# Mutations in a nanobody against thioredoxin

The target is bacterial thioredoxin.

Target sequence: MAIQFTDENVNDYIASSRPTLIDCWATWCGPCVRMSPIIDEVAAEFGDKANIGKYNVDEESDLSQQFRIMSIPTILFFKDGKLVDRLAGSQSKATLVDKLNSML

Starting nanobody, numbered sequentially: QWQLVESGGGLVQAGGSLRLSCTASGFIFRLYNMGWYRQTAGNEREWVALIWRGGRANYADSVKGRFTISRDNAKNTVYLQMNSLKPEDTAVYYCTAVERDEELGREIQYWGQGTPVTVSS

Every structure and outcome here is a computed prediction, not a laboratory measurement.

## R53N

The starting nanobody is our first reference. Its R53, in CDR2, lies against target W28 and hydrogen-bonds to that residue's backbone. With asparagine here, the mutant is predicted to bind far more weakly. It has no reliable placement on the target, perhaps because a short polar amide replaces neither arginine's reach nor its aliphatic surface.

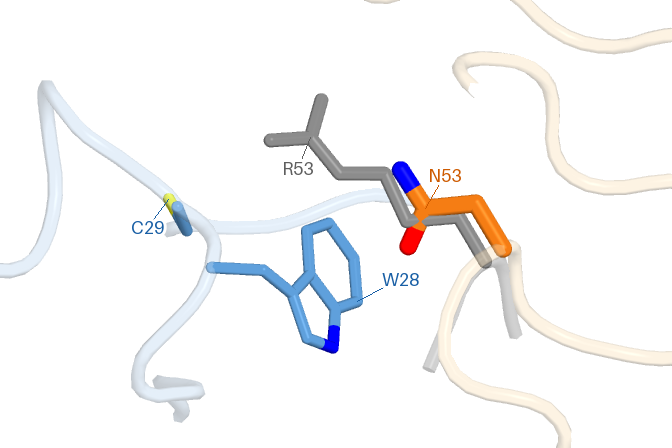
R53N beside target W28 and C29, with the old side chain gray, the new one orange and target residues blue. Only one of the repeated predictions is pictured each time, with dashes for its possible hydrogen bonds; the text follows the consensus of the predictions, so the two can differ.

## G54K

Next door, G54 only grazes target W28 and D58. Lysine is strongly disfavored by the calculation, which finds no convincing bound arrangement. There may be no room for a side chain, or the turn may need glycine's backbone freedom.

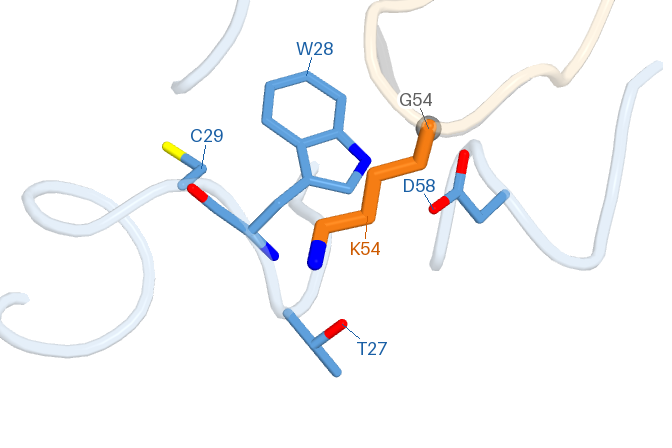
G54K overlaid on the reference pose, near target W28 and D58.

## E107Y

In CDR3, E107 rests on target S71 and hydrogen-bonds to both its backbone and its side chain. Tyrosine is expected to hurt, and the binding mode becomes uncertain. A bulky phenol probably cannot reproduce the carboxylate's paired hydrogen bonds.

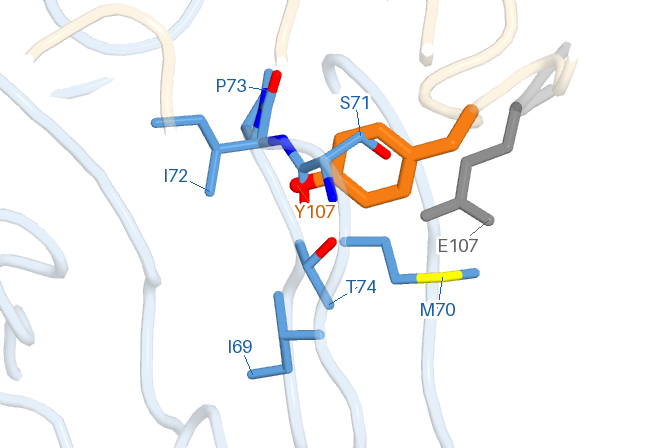
E107Y overlaid on the reference pose, near target M70, S71 and I72.

## R53V

Valine replaces the arginine that packs against target W28 and bonds to its backbone. This mutant is predicted to bind more tightly and becomes the reference. The hydrogen bond is gone but the packing remains, suggesting that a compact nonpolar group against the tryptophan is worth more than that bond.

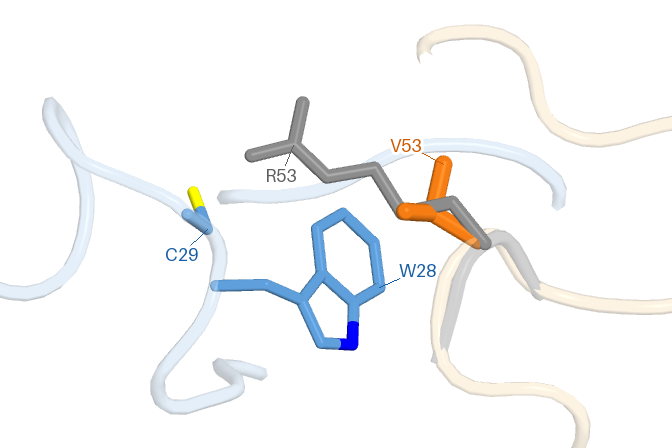
R53V beside target W28 and C29.

## N58E

N58, in CDR2, hydrogen-bonds to target S64 and touches Q65. Glutamate is predicted to destabilize the complex severely, leaving no well-defined pose. It removes a hydrogen-bond donor and brings negative charge near the target's acidic D58, E59 and E60; either could be responsible.

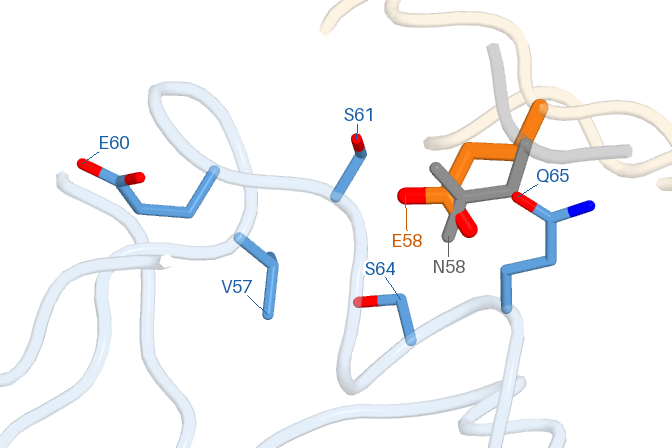
N58E among target E60, S61, S64 and Q65.

## W52S

W52 of CDR2 spans target W28, V57 and the stretch from I69 to I72. Cutting it back to serine is expected to hurt badly. The nanobody can no longer be placed with confidence, presumably because the indole supplies the hydrophobic center of the interface.

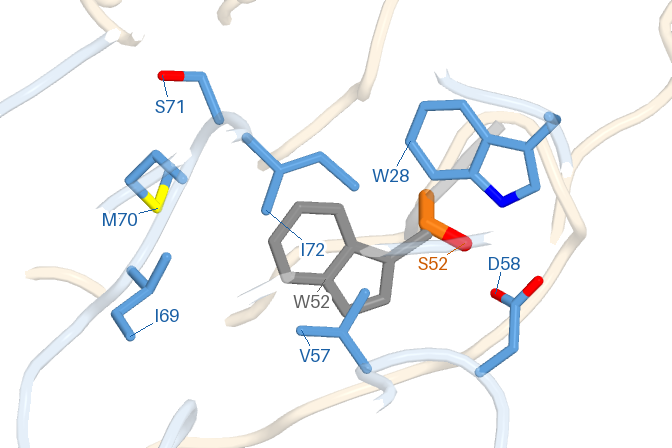
W52S overlaid on the reference pose, with target W28, V57 and I69 to I72.

## R100Y

In the reference, CDR3 residue R100 lies along target S71, A88 and G89. Tyrosine is strongly favored by the calculation and is carried forward with V53. It packs against target P73 and G89 and hydrogen-bonds to the S90 backbone, while nanobody E102 gains a salt bridge to target R34. A rigid ring likely fits these loops better than a flexible charged chain.

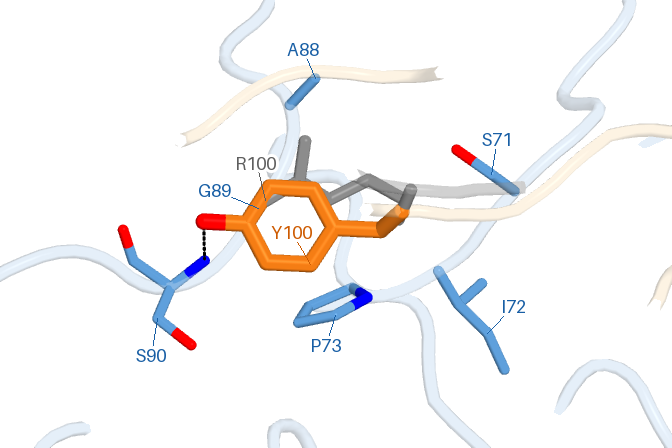
R100Y with target S71, P73 and A88 to S90.

## N58S

Serine shortens nanobody N58, the partner of target S64 and Q65. The mutant is predicted to bind more weakly. It still touches Q65 but loses the bond to S64, probably for lack of reach.

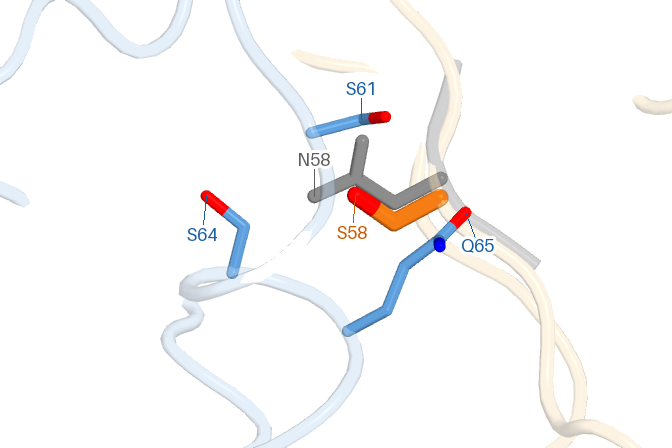
N58S near target S61, S64 and Q65.

## Y59H

Y59, in CDR2, uses its backbone to hydrogen-bond to target Q65. Histidine is disfavored by the calculation. That bond survives, so the contacts do not explain the loss.

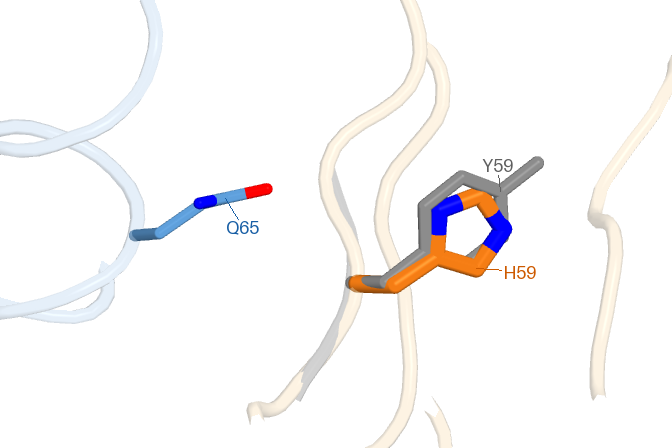
Y59H beside target Q65.

## V98I

V98 of CDR3 sits against target M70, and isoleucine adds one carbon. Predicted binding is essentially unchanged, so the reference keeps valine. I98 still meets M70 while nanobody framework residue Y37 loses it, as though the extra bulk merely redistributes the packing.

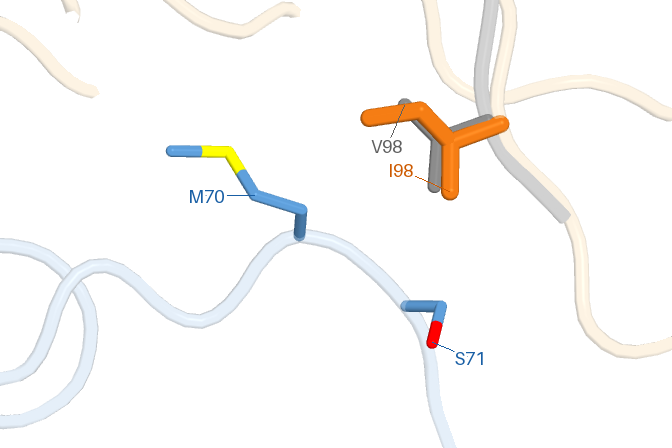
V98I beside target M70 and S71.

## V53H

Histidine puts a polar ring where nanobody V53 meets target W28. The mutation is predicted to destabilize the complex greatly. H53 hardly reaches W28, nanobody R56 loses its bond to the target D58 backbone and its contact with E60, and nanobody N58 releases target S64. A poor fit here seems to displace much of CDR2.

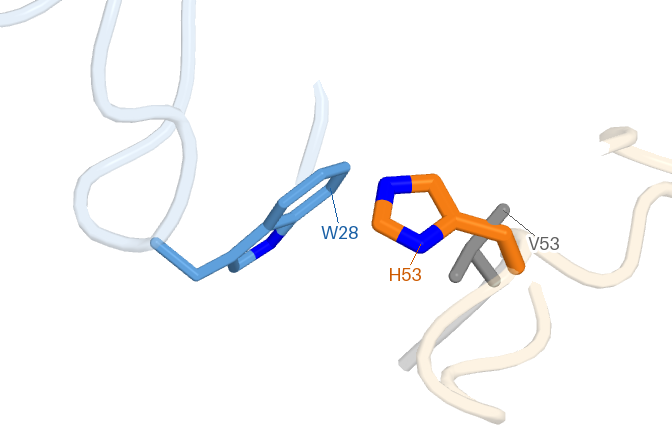
V53H beside target W28, with the reference overlaid on the mutant's pose.

## E102M

E102, in CDR3, touches target P31 and pairs with target R34. Methionine is expected to hurt considerably. It makes no lasting target contact, and nanobody Y100 loses its bond to the target S90 backbone. The position appears to need the carboxylate's polar interactions.

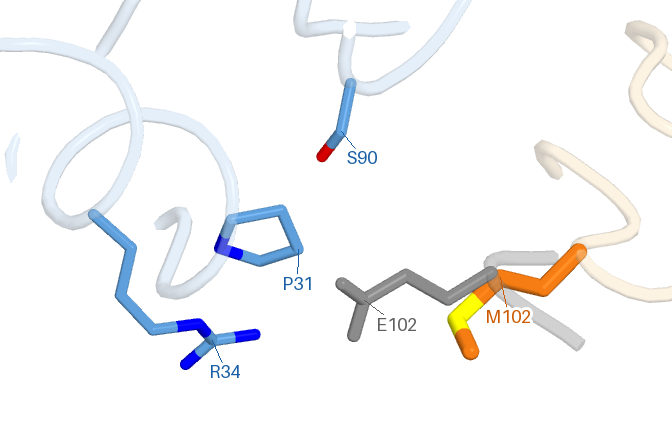
E102M with target P31, R34 and S90.

## R56P

R56 of CDR2 contacts target D58 and E60 and hydrogen-bonds to the D58 backbone. The calculation is about indifferent to proline, and arginine stays. P56 retains only the D58 packing, and nanobody Y37 loses target M70. Either these lost contacts contribute little or a stiffer loop compensates.

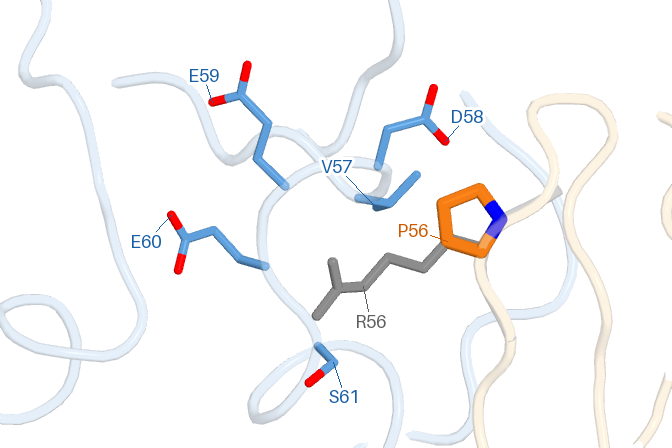
R56P along target V57 to S61.

## V53L

Leucine lengthens the nonpolar side chain that nanobody V53 presents to target W28. This mutant is predicted to bind much more weakly. L53 still lies against W28, so the contacts offer no explanation. Shape may matter, since leucine branches one carbon farther from the backbone.

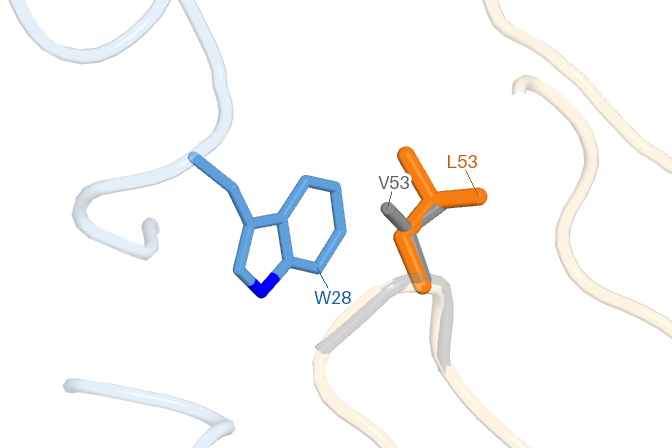
V53L beside target W28.

## E99R

E99, in CDR3, only brushes target S71, and arginine reverses its charge. The mutation is predicted to stabilize the complex and joins the reference.

R99 itself remains peripheral, but contacts shift elsewhere. Nanobody R56 and N58 gain hydrogen bonds to target S61, with N58 giving up target S64. Nanobody E102 takes over from Y100 in bonding to the target S90 backbone and loses its salt bridge to target R34. The benefit is probably indirect, through a reseated interface or less repulsion within the acidic CDR3.

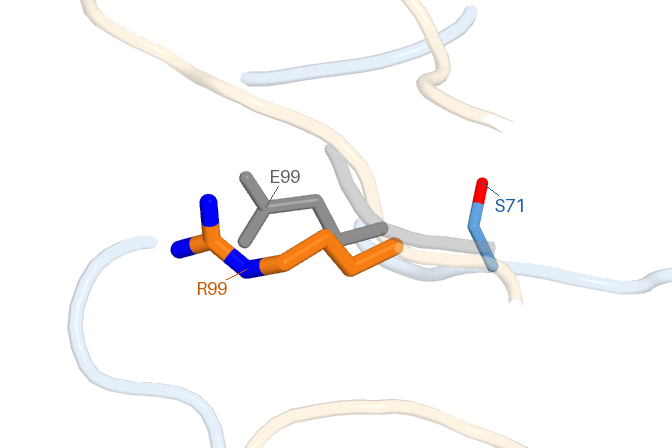
E99R near target S71.

## V53F

Phenylalanine offers target W28 an aromatic partner in place of nanobody V53. It is heavily disfavored by the calculation. The W28 contact persists, but nanobody R56 and N58 both lose their bonds to target S61, and N58 also leaves target Q65. The ring may wedge CDR2 outward.

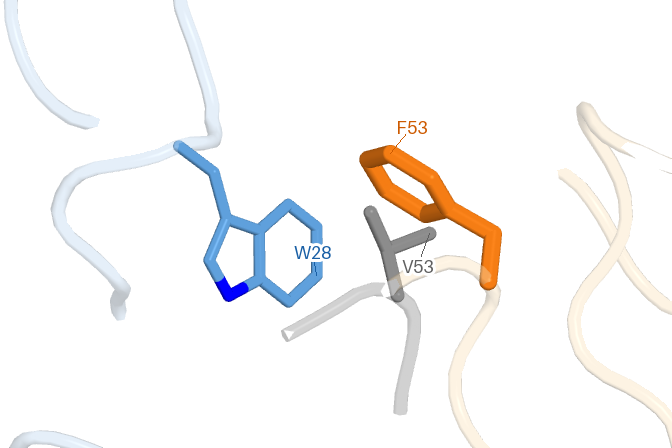
V53F beside target W28.

## E102Y

Nanobody E102 now touches target P31 and S90, hydrogen-bonding to the serine's backbone and side chain. With tyrosine, the mutant is predicted to bind far more weakly. Y102 keeps only P31. Nanobody N58 regains target S64, but both it and R56 lose target S61, and framework W47 loses target R68. As with methionine, nonpolar surface seems a poor substitute for the carboxylate.

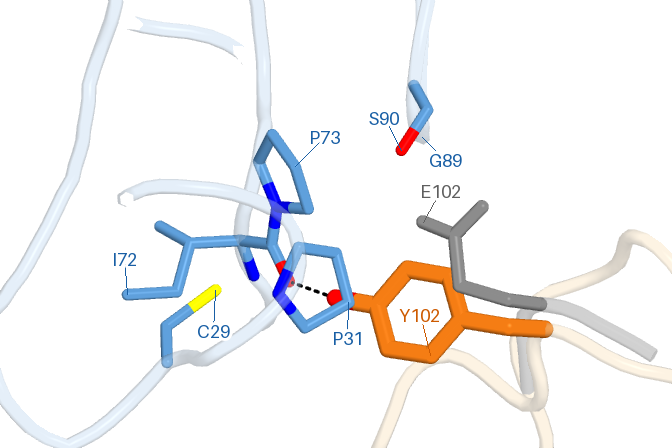
E102Y with target P31, P73, G89 and S90.

## Y32F

Y32, in CDR1, has no persistent contact with the target. Removing its hydroxyl is expected to make little difference, and the reference stands. F32 likewise stays out of the interface, and nanobody E102 loses its packing against target S90 at no evident cost.

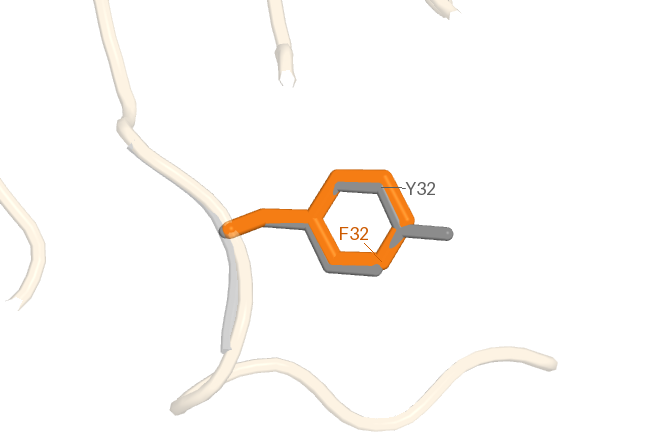
Y32F, with no target residue close enough to draw.

## V53M

Methionine replaces nanobody V53, against target W28, with a longer, unbranched chain. The mutation is predicted to destabilize the complex. M53 keeps the W28 contact, and nanobody Y100 gains target P31, P73 and a bond to the S90 backbone. However, both CDR2 bonds to target S61 disappear, and nanobody R56 leaves target E59. Flexibility may make methionine's excess length less costly than the bulk of leucine or a ring.

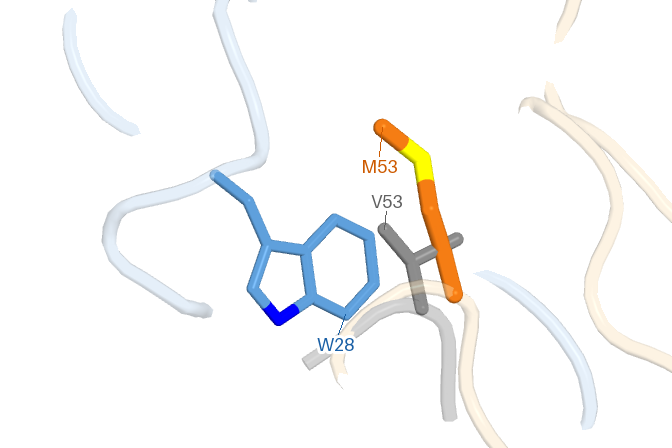
V53M beside target W28.

## R53V, E99R and R100Y together

The best design in the series carries these three mutations. Its interface is confidently modelled, and it is predicted to bind much more tightly than the starting nanobody.

Final sequence: QWQLVESGGGLVQAGGSLRLSCTASGFIFRLYNMGWYRQTAGNEREWVALIWVGGRANYADSVKGRFTISRDNAKNTVYLQMNSLKPEDTAVYYCTAVRYDEELGREIQYWGQGTPVTVSS

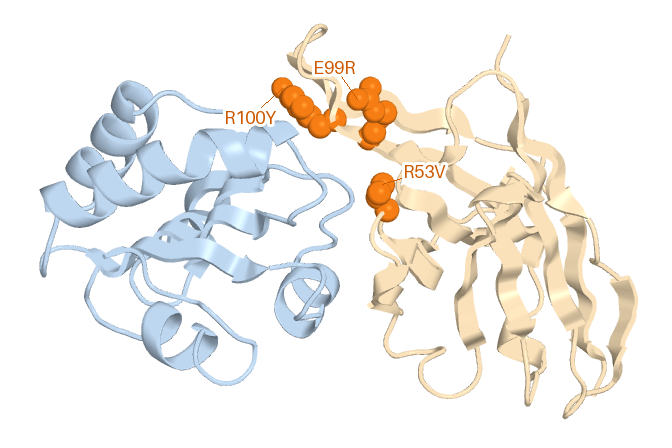
The final complex, with thioredoxin pale blue, the nanobody pale orange, and its V53, R99 and Y100 side chains as orange spheres.

## What this thioredoxin wants from a binder

The predictions favor a hydrophobic center built around target W28 and M70. A large aromatic at nanobody position 52 spans both, while nanobody Y37, W47, L50 and V98 surround the methionine and N33 bonds to its backbone. At nanobody position 53, compact, beta-branched valine does best; the longer, aromatic and polar alternatives tried all fare worse.

Around that center, the calculation prefers particular polar groups on the nanobody: asparagine at 58 facing target S61 to Q65, glutamate at 102 near target P31 and S90, and glutamate at 107 on target S71. It also favors tyrosine at 100 against the target's G89 loop and, for less clear reasons, arginine at 99 and tyrosine at 59. Nanobody positions 32, 56 and 98 each tolerate the one substitution tried.

The predictions argue against shrinking nanobody W52, putting lysine in place of G54, making N58 shorter or acidic, and trading E102 or E107 for a large uncharged side chain.